# Nanobody variants against a helix and strand of an E. coli mutase

A helical glutamate, flanked by hydrophobic side chains, sat at the centre of this site on *Escherichia coli* N5-carboxyaminoimidazole ribonucleotide mutase. The binder was a 121-residue nanobody. Binding was never measured, and all structures and outcomes here are computed predictions.

Target sequence: SSRNNPARVAIVMGSKSDWATMQFAAEIFEILNVPHHVEVVSAHRTPDKLFSFAESAEENGYQVIIAGAGGAAHLPGMIAAKTLVPVLGVPVQSAALSGVDSLYSIVQMPRGIPVGTLAIGKAGAANAALLAAQILATHDKELHQRLNDWRKAQTDEVLENPDPRGAA

Starting nanobody: QVQLVESGGGVVQPGRSLRLSCAASGFTSPPTIMGWYRQAPGKQRELVARIFMLLGYKNYADSVKGRFTISRDNSKNTMYLQMNSLKPEDTAVYYCAARVIGIGSPEEDYWGQGTQVTVSS

Co-folded model of the target and the binder:
Amino acid sequence: SSRNNPARVAIVMGSKSDWATMQFAAEIFEILNVPHHVEVVSAHRTPDKLFSFAESAEENGYQVIIAGAGGAAHLPGMIAAKTLVPVLGVPVQSAALSGVDSLYSIVQMPRGIPVGTLAIGKAGAANAALLAAQILATHDKELHQRLNDWRKAQTDEVLENPDPRGAA
Amino acid sequence: QVQLVESGGGVVQPGRSLRLSCAASGFTSPPTIMGWYRQAPGKQRELVARIFMLLGYKNYADSVKGRFTISRDNSKNTMYLQMNSLKPEDTAVYYCAARVIGIGSPEEDYWGQGTQVTVSS
Repeated sequence: SSRNNPARVAIVMGSKSDWATMQFAAEIFEILNVPHHVEVVSAHRTPDKLFSFAESAEENGYQVIIAGAGGAAHLPGMIAAKTLVPVLGVPVQSAALSGVDSLYSIVQMPRGIPVGTLAIGKAGAANAALLAAQILATHDKELHQRLNDWRKAQTDEVLENPDPRGAA
Repeated sequence: QVQLVESGGGVVQPGRSLRLSCAASGFTSPPTIMGWYRQAPGKQRELVARIFMLLGYKNYADSVKGRFTISRDNSKNTMYLQMNSLKPEDTAVYYCAARVIGIGSPEEDYWGQGTQVTVSS
């Protein structure tokens, strides 16, 4: 993390190949000026790192963790089992089942250990970051304003480009 | 290596328009943010406009909103700044900038050499 801006949220993923999806969450945090940490944490290849990451998350100052994984997507649930920091799960699209396996691996958590689960793919990654920012904004007026500005910009863009046949 | 090359600057009368171009080459990882900054003599460099490349979101300085438009042409690896209704206070050297963000690594910022825009009677 930055020496001058301690991260308030973490974005973790099971492999470098998930970055193509998870970078959409990072971009939302860049737009909103939310300090964030990004790391690969493999549930199956580095389980001790996973447990130590999850157990230290609160001490590290993370208020929300966004976890992306594909296929047998066990990372979000395993983190959620080891921390009270809220975990938002992003099912990354998989080759074999187009992310349906990812989705079911994440959303079907047993009672008592929740993972808030977003859409498969880049839309889910972006929305996970927006939801994380909304959670932070309940006690952060400046971030709340930046979220309002972001929403207004989105609305204005659609209003200014109503013809579906027009260039973007 | 990485190059950002600005063009399109010049001397114009107030109320006129200019279009700046930034040709990008040499990136091994695509930039996540690209933008335009400007610096007038004796002043700090300030953001003019930027575009977030994945989502397409655009930010503008308050002083240029409604007058300037940032855009890109991905087929040519080129970013543009359309500057309408130019004012003398827009006089500055304009710089193209790009940021690459990677996993676990420090951010990398890249800057062009700048192009002069002068707005005077």

Numbering is sequential along each chain rather than by an antibody scheme, and residues belong to the binder unless marked as the target's. CDR2 lay over the central glutamate, target E27, while CDR3 reached target W19 and the target strand from V38 to V40. Each variant was built on and compared with the reference, the best design up to that point.

## CDR3 and CDR2 along the helix

The first variant was M53I/I101L/D109E. M53 had grazed target E27, I101 had rested on target E30, and D109 had made no lasting contact. The predicted effect was favorable, and this became the reference. L101 reached target W19 and A26 as well as E30, and L55 gained target I31. Leucine's different branching may have suited this surface, although its contribution was not isolated.

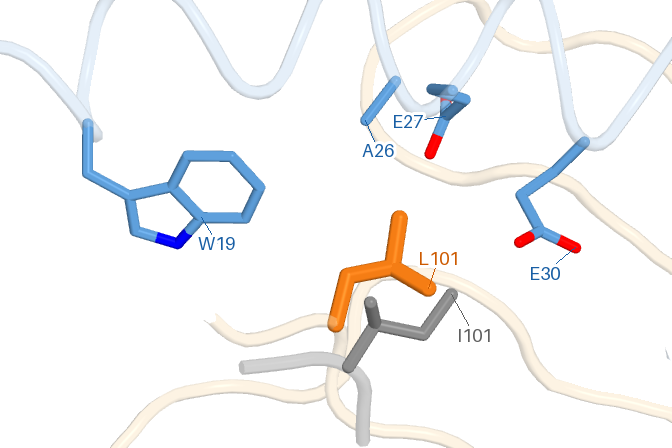
I101L beside target W19, A26, E27 and E30, with the old side chain gray, the new one orange and target residues blue. Only one of the repeated predictions is pictured each time, with dashes for its possible hydrogen bonds; a bond that most other predictions lack is treated as absent in the text.

L54I/Y57M/E107D changed residues that had touched target Q23, F24 and E27 (L54), target I31, W150 and A153 (Y57), and, through a salt bridge, target R3 (E107). This variant was predicted to associate far less readily and was dropped. I54 kept its partners, but M57 held only target I31, the salt bridge disappeared, and L101 left target E30. These scattered changes did not single out a cause.

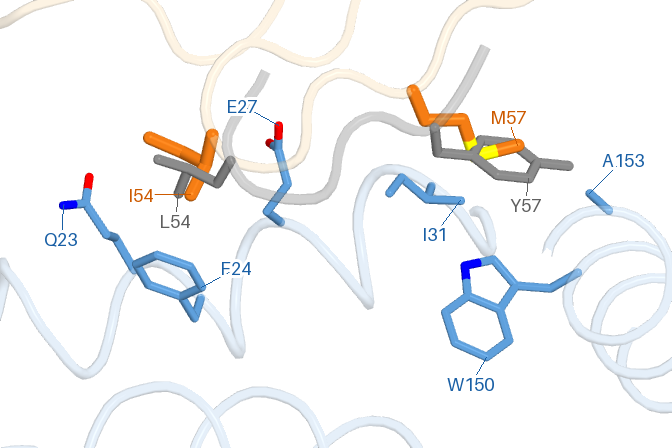
L54I and Y57M with target Q23, F24, E27, I31, W150 and A153.

## CDR1 and its neighbouring loops

Before T32N/I103V, T32 had only brushed target Q23 and E27, while I103 had covered target W19 and V38 to V40. With both substitutions, the modelled complex was tighter, and both were carried forward. N32 hydrogen-bonded to target Q23, and V103 exchanged target V40 for M13. The amide's longer reach toward a polar partner was a plausible source of the gain.

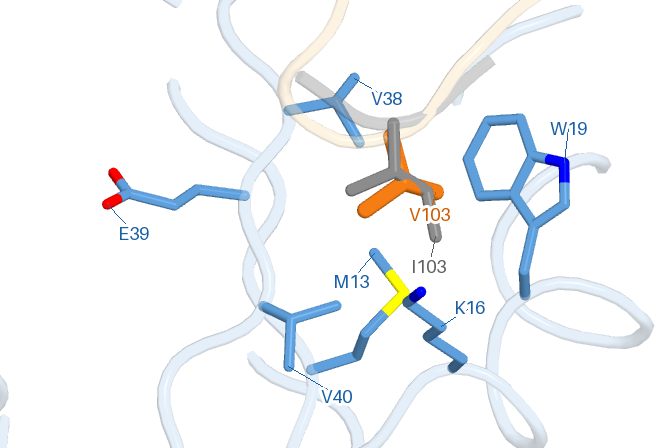
I103V among target M13, K16, W19, V38, E39 and V40.

I33K/L54H/G102L replaced I33 on target E30, L54 on target Q23, F24 and E27, and a glycine at the edge of target W19 and V38. In the prediction, the binder held the target far less tightly, so the reference stood. K33 formed a salt bridge with target E30 and H54 a hydrogen bond with target Q23, but R99 and N32 lost their bonds to those same partners. The new polar groups may merely have displaced existing ones, and L102 found no stable contact.

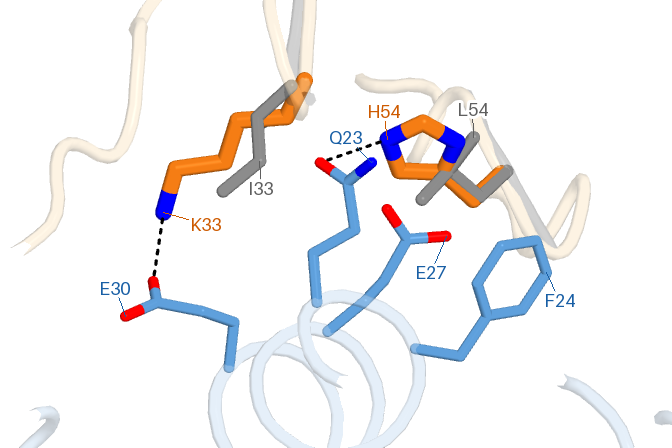
L54H and I33K with target Q23, F24, E27 and E30.

Next came I33H/L55N/Y57W. I33 had contacted target E30, L55 target F24, E27, I28 and I31, and Y57 target I31, W150 and A153. Versus the reference, the variant was computed to bind much worse and was set aside. W57 kept the tyrosine's partners, but H33 hardly reached target E30, and N55 engaged only target E27. Removing leucine from a hydrophobic patch probably cost more than the added hydrogen bond returned.

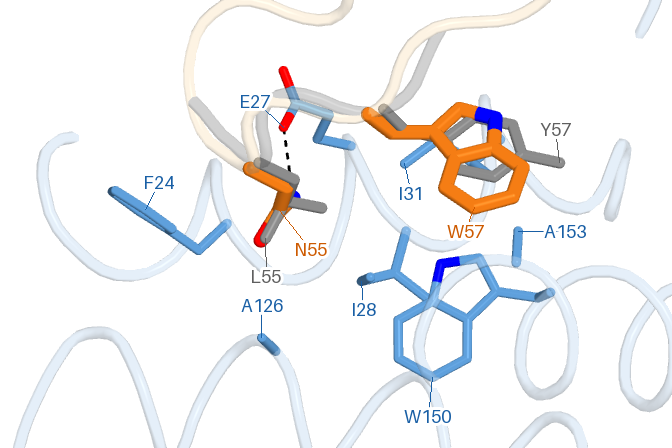
L55N and Y57W with target F24, E27, I28, I31, W150 and A153.

## The ring at position 52 and the CDR3 tip

F52Y/V103I altered the ring lying on target E27, E30 and I31 and the valine against target M13, W19, V38 and E39. It was probably neutral for predicted binding and was not adopted. Y52 retained the ring's contacts, and I103 traded target M13 for V40. Both positions seemed to have room for a small addition.

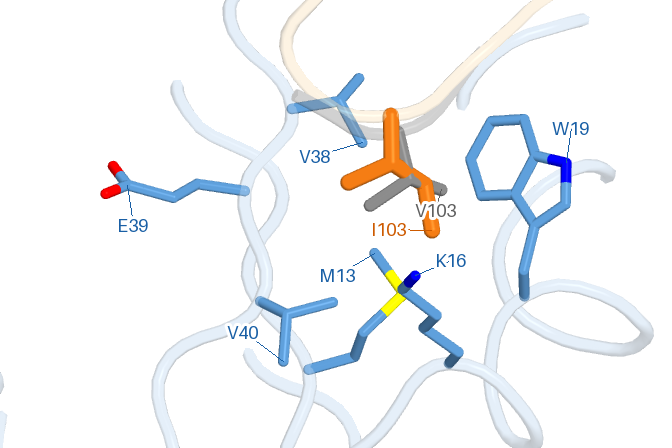
V103I among target M13, K16, W19, V38, E39 and V40.

F52H/V103L started from the same two residues and contacts. Its computed effect was unfavorable, leaving the reference unchanged. H52 kept only target I31. L103 gained target K16 and V40 but left V38, and G104 lost its backbone hydrogen bond to that target valine. Either the smaller, more polar ring or the disturbed strand pairing could have been responsible.

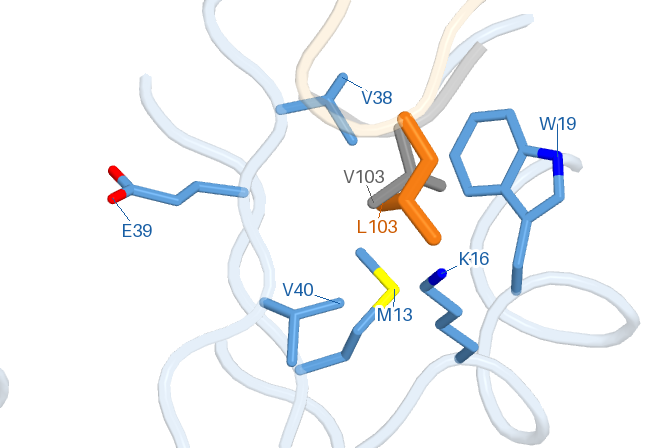
V103L among target M13, K16, W19, V38, E39 and V40.

L101N/G102L/V103I changed consecutive residues around target W19. L101 had also touched target A26 and E30, G102 had skimmed target V38, and V103 had met target M13, V38 and E39. The variant was expected to associate much less readily and was discarded. N101 made only glancing contact, L102 had no steady partner, and I103 lost target E39. Packing by I33 and L55 also receded. Since isoleucine had been tolerated at 103, the likelier causes were lost hydrophobic packing at 101 or leucine at 102.

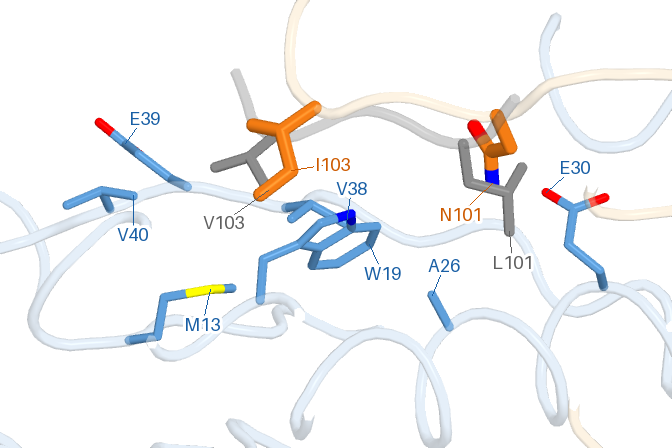
V103I and L101N with target M13, W19, A26, E30 and V38 to V40.

## The target strand and N-terminus

In G56E/G104N/E107D, the original G56 had lacked a steady partner, G104 had paired backbone to backbone with target V38, and E107 had sat near the like charge of target E30. With these substitutions, the predicted complex was slightly tighter, and the variant became the reference. N104 kept the pairing, lay against target E39 and hydrogen-bonded to the backbone of target V40. D107 formed a salt bridge with target R3 while remaining near E30. Either addition might explain the small gain, as E56 stayed out of contact.

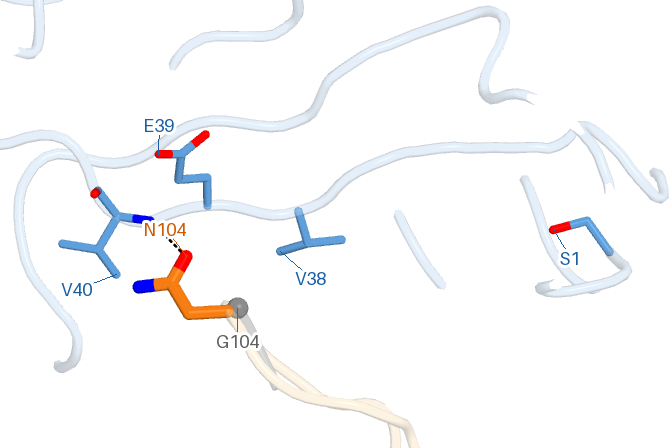
G104N with target S1, V38, E39 and V40.

V103W/N104A/S105F replaced the valine on target W19, V38 and E39, the strand-bound asparagine, and a serine grazing target R3. As modelled, the binder appeared to bind far less tightly, and nothing was kept. W103 touched target K16, W19 and V40 but not V38 or E39. A104 lost even the backbone pairing, and F105 added nothing. The bulky indole may have pushed the loop off the strand.

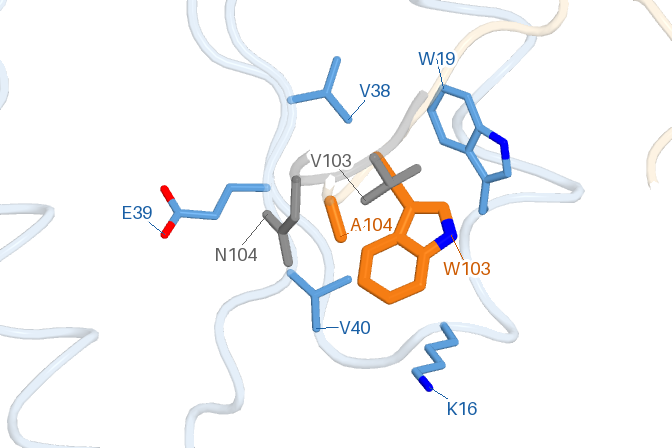
V103W and N104A with target K16, W19, V38, E39 and V40.

N104G/D107N removed the side chain contacting target E39 and V40 and neutralized the one paired with target R3. It was predicted to bind about as well as the reference, which was retained. G104 still paired with the backbone of target V38, while N107 lost the salt bridge. This suggested that neither side chain contributed much.

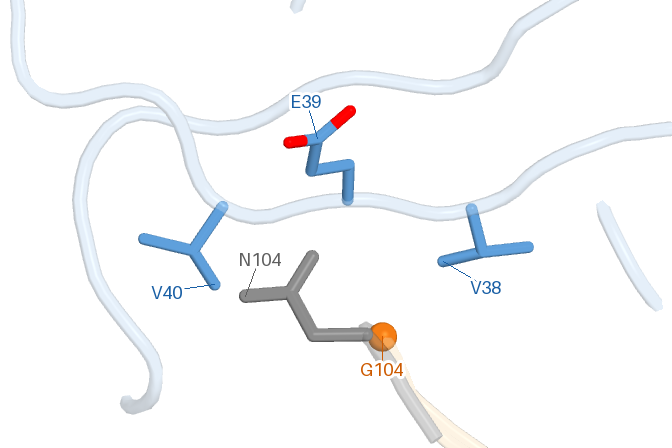
N104G beside target V38, E39 and V40.

## CDR2 around the central glutamate

L54S/L55S replaced the leucines that together had covered target Q23, F24, E27, I28 and I31. The prediction was for a much worse binder, so the leucines stayed. Both serines hydrogen-bonded to target E27 through backbone and side chain, but the pair's packing shrank to S54 on target F24, and N32 lost its hold on target E27. As with L55N, polar bonds apparently could not replace hydrophobic coverage.

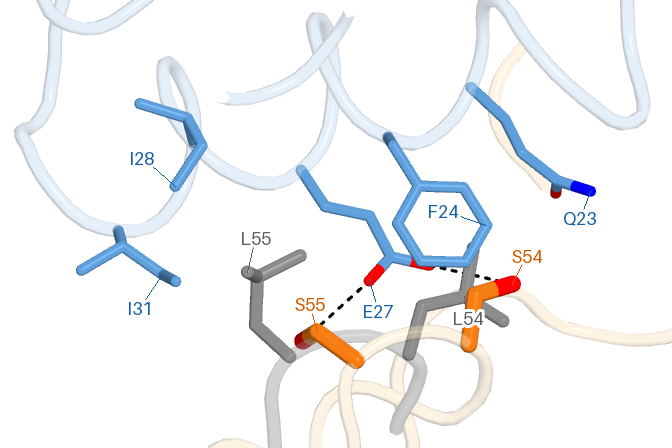
L54S and L55S with target Q23, F24, E27, I28 and I31.

Before F52Y/G102K/D107N, F52 had rested on target E30 and I31, G102 had brushed target W19 and V38, and D107 had paired with target R3. Essentially no effect was predicted, and the reference stood. Y52 added target E27, K102 remained peripheral, and N107 gave up the salt bridge. Position 102 therefore did not seem to require glycine.

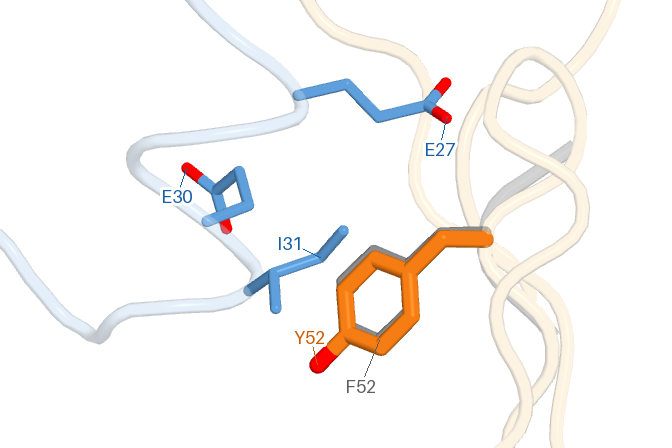
F52Y beside target E27, E30 and I31.

F52Y/L55I/V103I involved the ring on target E30 and I31, the leucine on target F24, E27, I28 and I31, and the valine on target W19, V38 and E39. The variant was computed to associate about as readily as the reference and was not carried forward. Y52 and I103 kept those partners, while I55 lost only target F24. An aliphatic side chain over target I28 and I31 was probably sufficient.

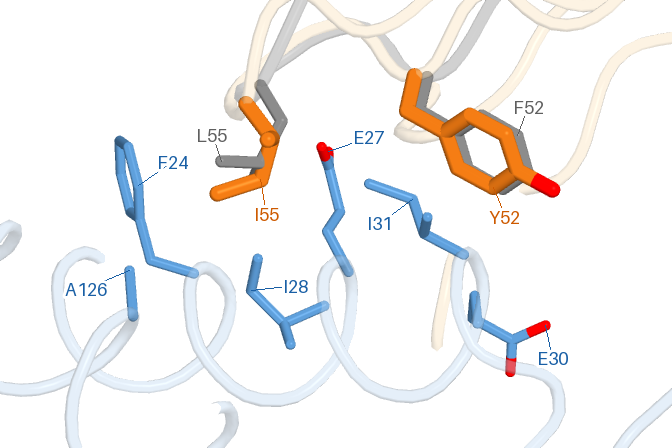
L55I and F52Y with target F24, E27, I28, E30 and I31.

L54I/Y57I replaced the leucine on target Q23, F24 and E27 and the tyrosine on target I31 and W150. The modelled complex was about equally tight, and the reference remained. I54 preserved its contacts, and I57 kept only target I31, while R99 and D107 gained contacts at the target's N-terminus. Packing against target W150 thus looked dispensable, leaving the large predicted loss with L54I/Y57M/E107D unexplained.

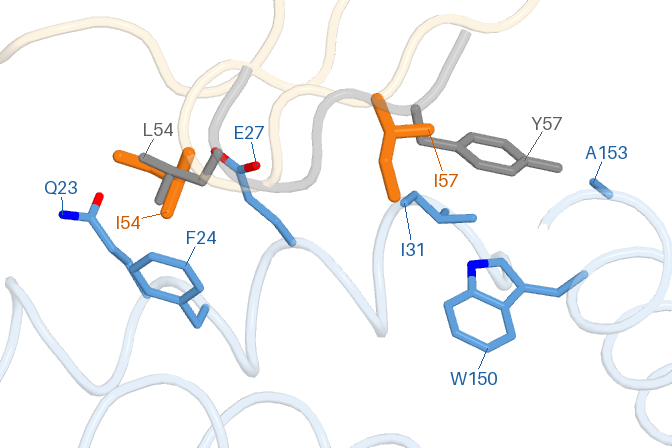
L54I and Y57I with target Q23, F24, E27, I31, W150 and A153.

## The whole interface

The best design overall carried T32N/M53I/G56E/I101L/I103V/G104N/E107D/D109E. It was predicted to bind far better than the starting nanobody, and its interface was modelled with confidence.

Final nanobody: QVQLVESGGGVVQPGRSLRLSCAASGFTSPPNIMGWYRQAPGKQRELVARIFILLEYKNYADSVKGRFTISRDNSKNTMYLQMNSLKPEDTAVYYCAARVLGVNSPDEEYWGQGTQVTVSS

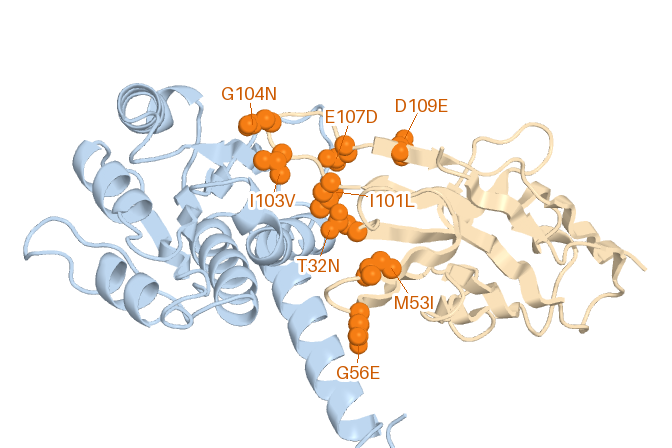
The final complex, with the target pale blue, the binder pale orange and side chains that differ from the start as orange spheres.

On the helix, the predictions favored aliphatic residues at 54 and 55, with their backbones bonded to target E27 and their side chains covering target F24, I28 and I31. Leucine or isoleucine served at either position. Phenylalanine or tyrosine suited 52, and tyrosine or isoleucine suited 57. N32 supplied hydrogen bonds to target Q23 and E27, while I33 and R99 met target E30 with packing and an opposite charge.

In CDR3, the predictions favored leucine at 101 and valine or isoleucine at 103, both against target W19. Asparagine or glycine at 104 maintained backbone pairing with target V38, and the salt bridge from 107 to target R3 appeared optional.

Because substitutions came in groups, individual blame remained uncertain. The disfavored variants carried polar residues at 33, 54, 55 or 101, histidine at 52, methionine at 57, leucine at 102, or leucine or tryptophan at 103, the last alongside N104A/S105F. Overall, the predictions favored adding polar contacts only where hydrophobic coverage and strand pairing stayed intact.